Q: The target is a translation initiation factor from Bacteroidota, possibly just one domain of it.

Target sequence: MKKKNNSGMVYSTNPNYTFEEQESSATTPEPEEQLLYVERDRKGRKGKTATLIAGFEGAEEDLKELARVLKAKCGVGGTAKNGEIIIQGDLRDKILGILQSEGYKVKKRGG

Starting binder: QRRRRRLTRREERAYRRMLEQLDEFDEQFMELWDFLDYVDDGGDESDEERRLGRRLYRNYQRARRRFQRPRRDFYDLERRENQ

The predicted pose of the binder on its target:
């Protein structure tokens, strides 16, 4: 079982041996095997709009990496957790194109 | 026929520099985003909260501006390498 350190320890695993039920080693499907949804985040937040990406399956580290790609290409802030990414701004069309270019199946959803 | 191109070492360094600055930007974004959620839920804004909000927004804008230069540097370099 691979353990994520919280302050500088990188790993401490038995080779070829795992105990299970602990998190962290979830396998992320290939992009072509996932369907992501892109929608407008409808919060008031003093009029600040955002775009929500939902439906991601896989490890949190891979979710955060996808979010980093989106933030870098869009030039804006965002957050990632619990299978969701929020990107500042109403960027649904741009994000749809980026996700498709990464190989994901993508649909716009909601209003 | 189209082929994927490896990044040069110069491009990789610029990309990593961009990501480091993005990490700093994320920190300021999260402080502002948490504040906006708090204000949205609480419903009142004291003068102190309004001043905090303006400061957090200014910090976010500054961090976003600092991020744009390494972002532009990387994508400009990538574009030239693709010519």
């Amino acid at each position: 079982m691979k353990k994520k350190n919280n302050s500088g320890m990188v790993y401490s695993t038995n080779p070829n041996y795992t105990f299970e039920e602990q998190e962290s080693s979830a396998t992320t499907p290939e992009p072509e095997e996932q369907l992501l949804y892109v929608e407008r985040d409808r919060k008031g937040r003093k009029g600040k709009t955002a775009t929500l990406i939902a439906g991601f399956e896989g490890a949190e580290e891979d979710l955060k990496e996808l979010a980093r790609v989106l933030k870098a290409k869009c030039g804006v802030g965002g957050t990632a957790k619990n299978g969701e990414i929020i990107i500042q701004g109403d960027l649904r069309d741009k994000i749809l194109g980026i996700l498709q270019s990464e190989g994901y199946k993508v649909k716009k959803r909601g209003g | 026929q189209r082929r994927r191109r490896r990044l040069t070492r110069r491009e990789e360094r610029a990309y990593r520099r961009m990501l480091e600055q993005l990490d700093e930007f994320d920190e300021q974004f999260m402080e502002l985003w948490d504040f906006l959620d708090y204000v949205d839920d609480g419903g009142d804004e004291s003068d102190e909260e309004r001043r905090l909000g303006r400061r957090l927004y200014r910090n976010y804008q500054r961090a976003r501006r600092r991020f744009q230069r390494p972002r532009r540097d990387f994508y400009d370099l990538e574009r030239r390498e693709n010519q």

A: All structures and binding effects here are predictions drawn from modelled interfaces, not measurements.

Q: Round one puts tyrosine in place of the binder's Phe67, which rests against target Gly75 from helix 2. Does predicted binding rise?

A: No, it falls sharply, and no reliable pose emerges. The added hydroxyl may not fit so close to the target's backbone. The starting design remains the template for further substitutions.

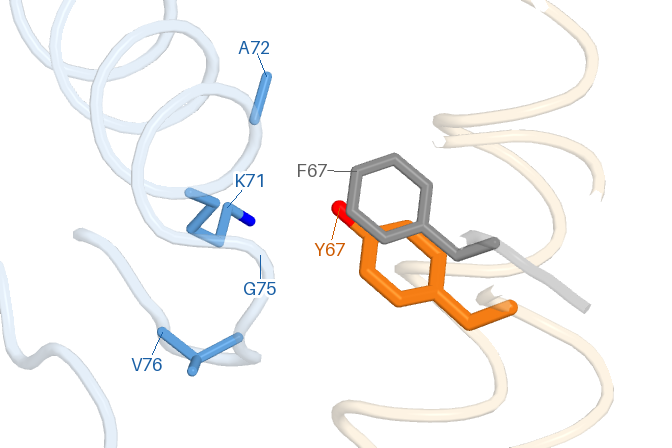
Tyrosine in place of Phe67 near target Gly75 and Val76, with the old side chain gray, the new one orange and target residues blue. Dashes in these pictures mark polar contacts in a single prediction; the text follows the consensus of the predictions, so the two can differ.

Q: Is tyrosine in place of Arg64, which grazes target Gly75 and Val76 from helix 2, likely to strengthen binding?

A: Yes, likely. Tyr64 only brushes Gly75, so contacts don't explain the gain, though shedding positive charge may suit this basic target. This becomes the template.

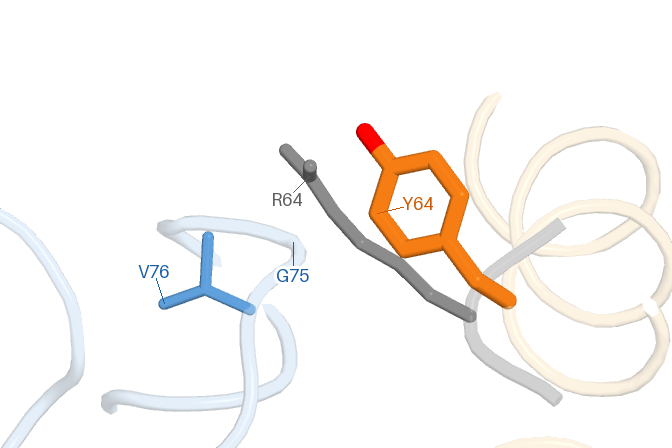
Tyrosine in place of Arg64, beside target Gly75 and Val76.

Q: In helix 1, Met18 touches target Ala72, and Asp37 forms a salt bridge with target Arg45. Can a variant with tyrosine in place of Met18 and tryptophan in place of Asp37 out-bind the template?

A: No, it is predicted to fall far short, with no dependable pose. Crowding at Ala72 or loss of the charge pair could be responsible.

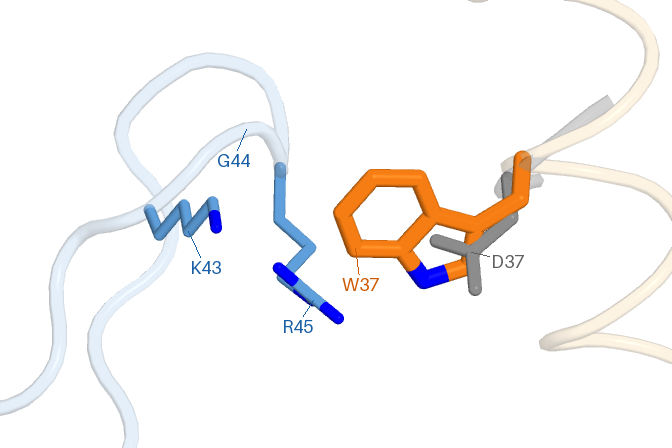
Tryptophan in place of Asp37 near target Arg45, overlaid on the earlier pose.

Q: Leu22 in helix 1 contacts target Lys71 and Ala72, while Tyr75 in helix 2 contacts target Ala72 and Lys73. Does computed binding rise with tyrosine in place of Leu22 and glutamate in place of Tyr75?

A: No, it drops steeply, and the pose is uncertain. Leucine's compact shape and tyrosine's broad ring may both suit this target helix, but their effects can't be separated.

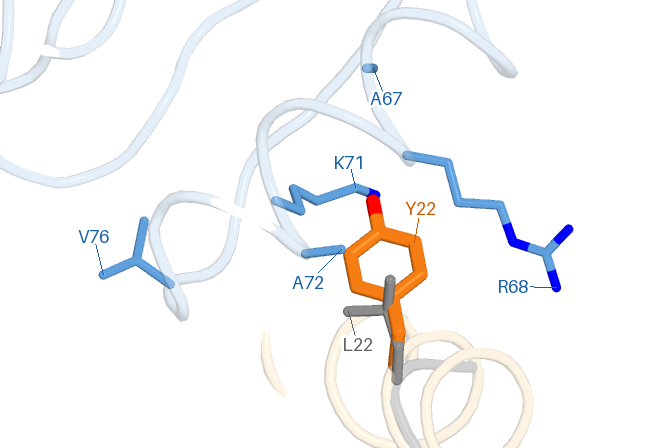
Tyrosine in place of Leu22 near target Arg68, Lys71 and Ala72, overlaid on the earlier pose.

Q: The binder's Arg71, in helix 2, hydrogen-bonds to the backbone of target Ala72 and Lys73 and lies against Gly75, but sits near the like-charged Lys94. Is isoleucine in its place likely to strengthen binding?

A: No, it probably weakens it greatly, and no credible pose appears. Isoleucine's side chain cannot donate hydrogen bonds, which seem to outweigh any repulsion.

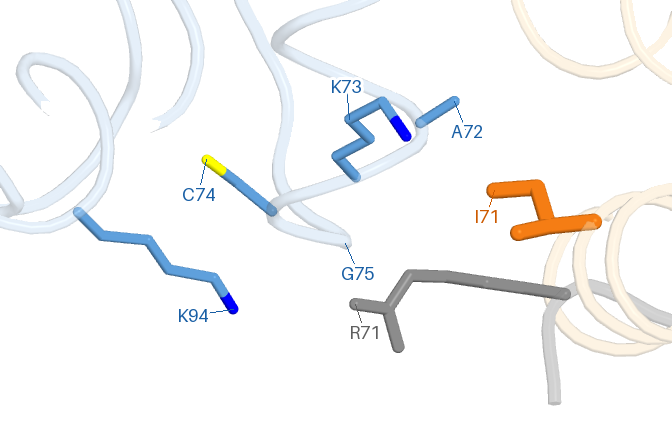
Isoleucine in place of Arg71, near target Ala72, Lys73 and Lys94.

Q: Asp40 in helix 1 skims target Gly44, Arg45 and Lys46, and Gln68 in helix 2 hydrogen-bonds to the backbone of target Gly75. Can tryptophan in place of Asp40, with tyrosine in place of Gln68, beat the template?

A: No, the prediction is far poorer and the placement unreliable. Either ring may be too bulky, and a negative charge disappears beside a positive loop.

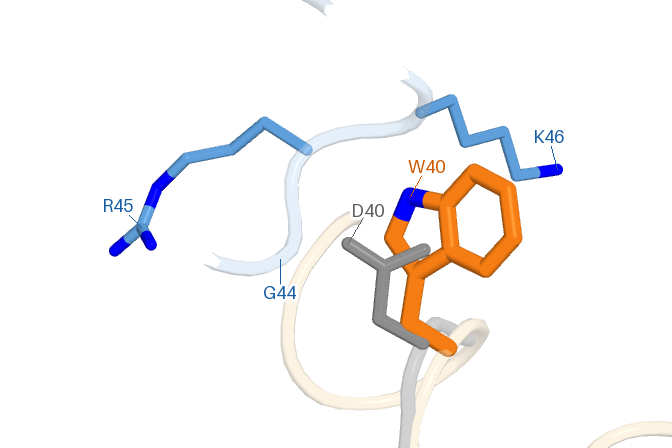
Tryptophan in place of Asp40 near target Arg45 and Lys46, overlaid on the earlier pose.

Q: Take histidine in place of Tyr64, which brushes target Gly75, and asparagine in place of the backbone-bonding Arg71. Does modelled binding rise?

A: No, it falls a long way, without a trustworthy pose. Asparagine may be too short to bond as arginine does, but histidine could contribute too.

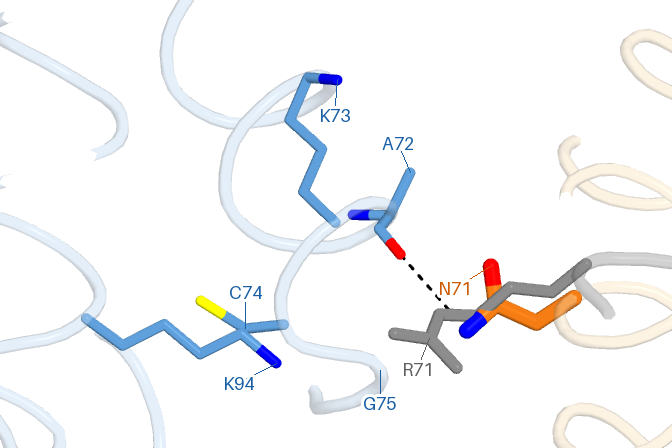
Asparagine in place of Arg71, near target Ala72, Lys73 and Gly75.

Q: Phe25 in helix 1 lies against target Val76 and Gly77, and Phe67 against Gly75. Is valine in place of Phe25, with tyrosine in place of Phe67, likely to help?

A: No, it probably hurts badly, and the pose is unresolved. Tyr67 already does that alone, so this says little about valine.

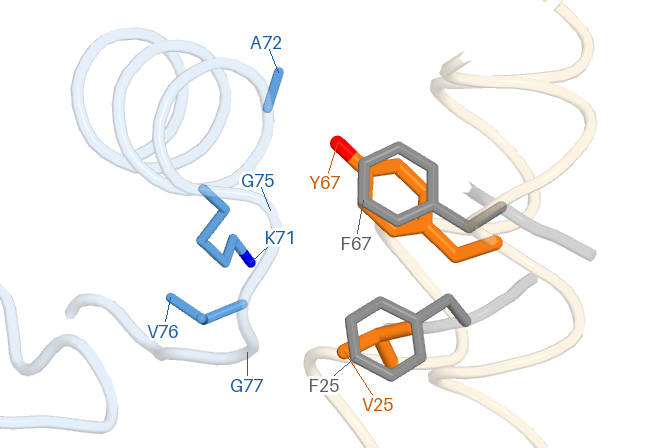
Valine in place of Phe25 and tyrosine in place of Phe67, near target Gly75, Val76 and Gly77.

Q: With Tyr64 kept, can asparagine in place of Arg71, the partner of target Ala72 and Lys73, out-bind the template?

A: No, it is expected to fall far short, with no convincing pose. This substitution is enough by itself, suggesting that polarity cannot make up for arginine's reach.

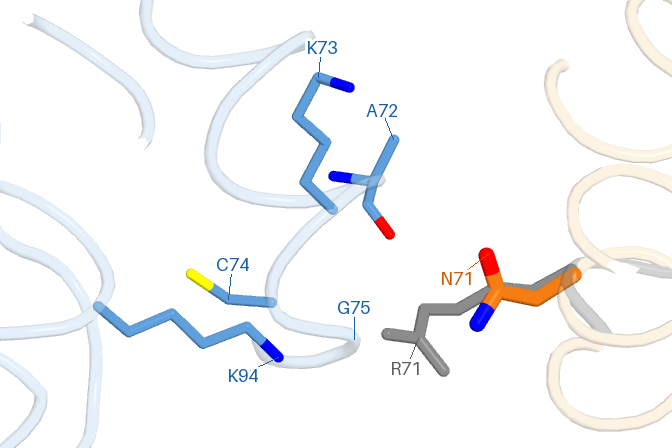
Asparagine in place of Arg71 near target Ala72 and Lys73, overlaid on the earlier pose.

Q: Met30 in helix 1 contacts target Thr79, and Gln68 bonds to the Gly75 backbone. Does predicted binding rise with aspartate in place of Met30 and methionine in place of Gln68?

A: Yes, it rises. Asp30 lightly touches target Gly78 and Thr79, Met68 grazes Gly75, and Tyr64 now hydrogen-bonds to the Gly75 backbone. That bond or the added negative charge may help, though neither substitution can be credited alone. Both enter the template.

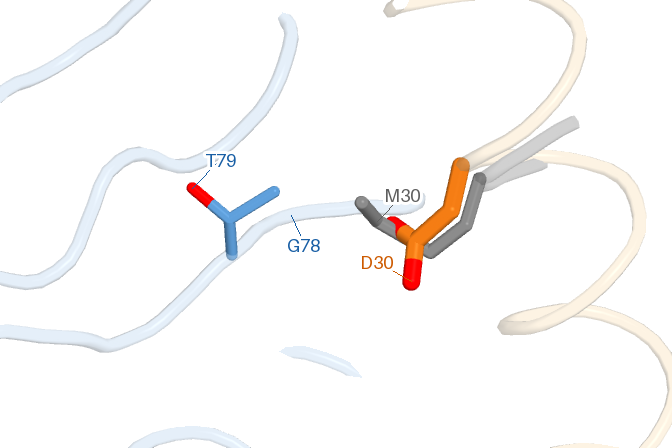
Aspartate in place of Met30, beside target Gly78 and Thr79.

Q: Glu12 in helix 1 has no lasting contact with the target. Is arginine in its place likely to strengthen binding?

A: No, it is probably neutral. Arg12 also stays clear of the target, which may be why, although Tyr75 loses contact with target Ala72. The template is unchanged.

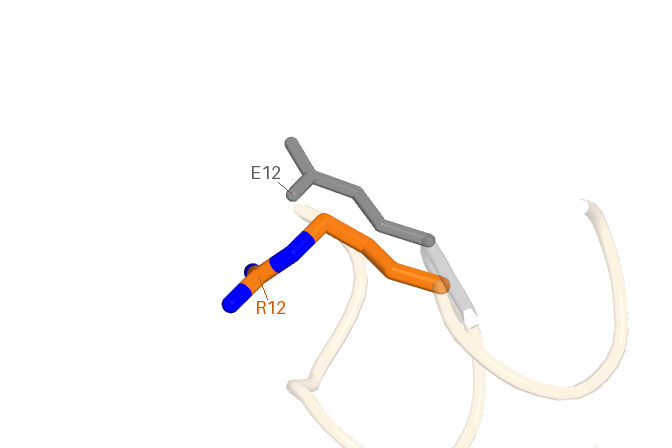
Arginine in place of Glu12, with no target residue close enough to draw.

Q: Phe29 in helix 1 lies against target Gly77, Gly78 and Gln88. Can glutamine in place of both Phe29 and the backbone-bonding Arg71 beat the template?

A: No, it is predicted to fall far short. The binder shifts, and its Trp33 meets target Gln88. Gln29 keeps only Gly77, and Gln71 only the bond to Ala72. Losing arginine again is a plausible cause, though losing the ring may matter too.

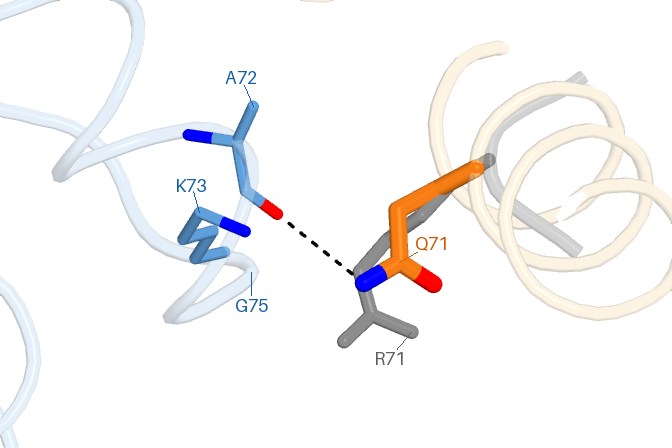
Glutamine in place of Arg71 near target Ala72, Lys73 and Gly75, with the old binder overlaid on the new pose.

Q: Arg3, in a binder loop, has no steady target partner, while Val39 in helix 1 touches target Lys46. Does computed binding rise with glutamine in place of Arg3 and tyrosine in place of Val39?

A: No, it stays about flat. Gln3 makes no lasting contact, and Tyr39 forms a backbone hydrogen bond with Lys46, perhaps just trading one contact for another. Neither is kept.

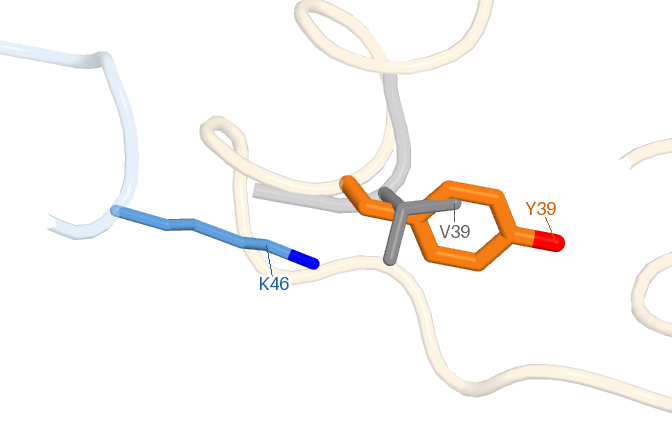
Tyrosine in place of Val39, beside target Lys46.

Q: Asp23 in helix 1 forms a salt bridge with target Arg68, and Phe67 covers Gly75. Is lysine in place of Asp23, with valine in place of Phe67, likely to help?

A: No, it probably does great harm, leaving no reliable pose. Lysine would face a like charge, and valine would cover less backbone; either could explain it.

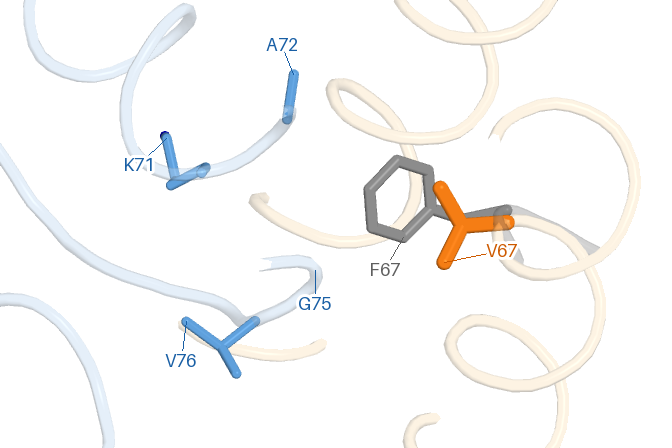
Valine in place of Phe67 near target Gly75 and Val76, overlaid on the earlier pose.

Q: Leu19 in helix 1 leans on target Arg68, and Val39 on Lys46. Can alanine in place of Leu19, with isoleucine in place of Val39, out-bind the template?

A: No, it falls short in the prediction. Both new residues only skim those partners, and Leu22 loses target Lys71. Looser packing along helix 1 seems the likely cause.

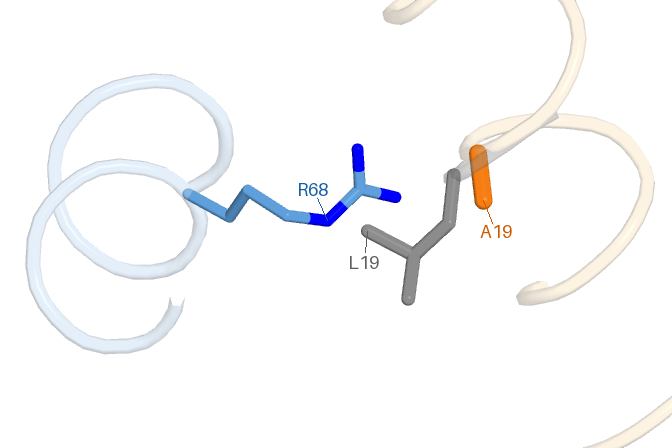
Alanine in place of Leu19, beside target Arg68.

Q: Take arginine in place of Glu12, away from the target, and histidine in place of Phe29, against target Gly77, Gly78 and Gln88. Does predicted binding rise?

A: Yes, it rises, and both are kept. Arg12 still has no steady contact, and His29 retains the two glycines. Binder Trp33 takes over Gln88, while Leu36 contacts target Arg45 and Asp40 forms a salt bridge with it. Since Arg12 alone is neutral, histidine probably drives the gain, perhaps because its smaller ring lets helix 1 settle.

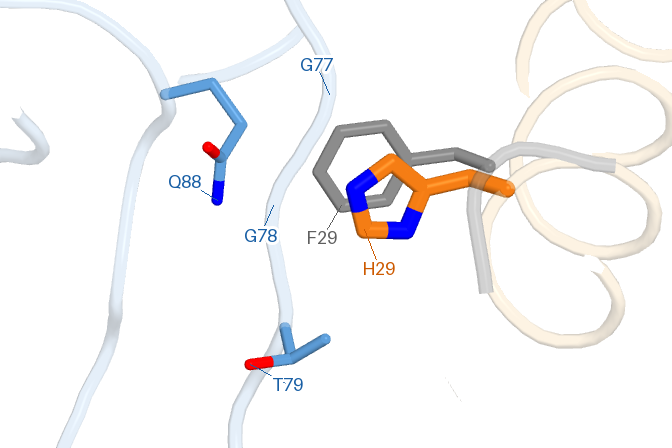
Histidine in place of Phe29, near target Gly77, Gly78, Thr79 and Gln88.

Q: Which design is best overall?

A: That one, carrying Arg12, His29, Asp30, Tyr64 and Met68. It is predicted to bind far better than the start, with a confidently modelled interface.

Final binder: QRRRRRLTRRERRAYRRMLEQLDEFDEQHDELWDFLDYVDDGGDESDEERRLGRRLYRNYQRAYRRFMRPRRDFYDLERRENQ

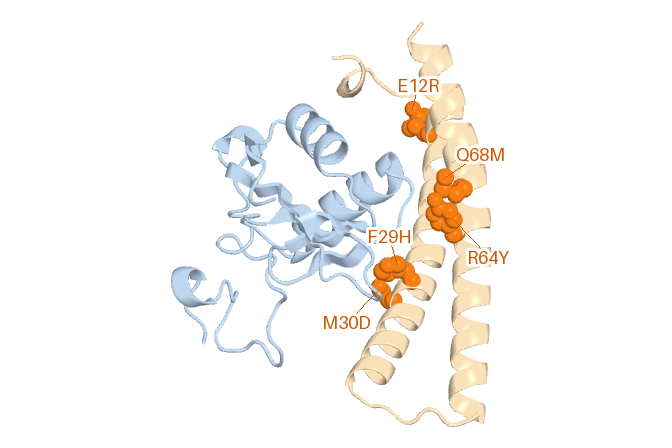
The final complex, with the target pale blue, the binder pale orange and side chains that differ from the start as orange spheres.

Q: What does this target want from a binder?

A: The predictions favor close contact with the backbone around target Gly75. The clearest needs are binder Arg71, donating hydrogen bonds at the end of a target helix, and Phe67, lying against the glycine. Tyr64 adds a hydrogen bond, with Met68 and Tyr75 packing nearby.

Along helix 1, they favor nonpolar Met18, Leu19 and Leu22 against the target helix, and rings at 25, 29 and 33 against Gly77, Gly78 and Gln88, with histidine preferred at 29. Acidic Asp23, Asp26, Asp37 and Asp40 pair with target Arg68, Lys71 and Arg45. Much of this rests on modelled contacts or paired substitutions, so it is less certain.

They argue against shortening Arg71 or adding a hydroxyl to Phe67 and, more tentatively, against removing those acids, trimming Leu19 or putting bulky rings at 18, 22, 37, 40 or 68.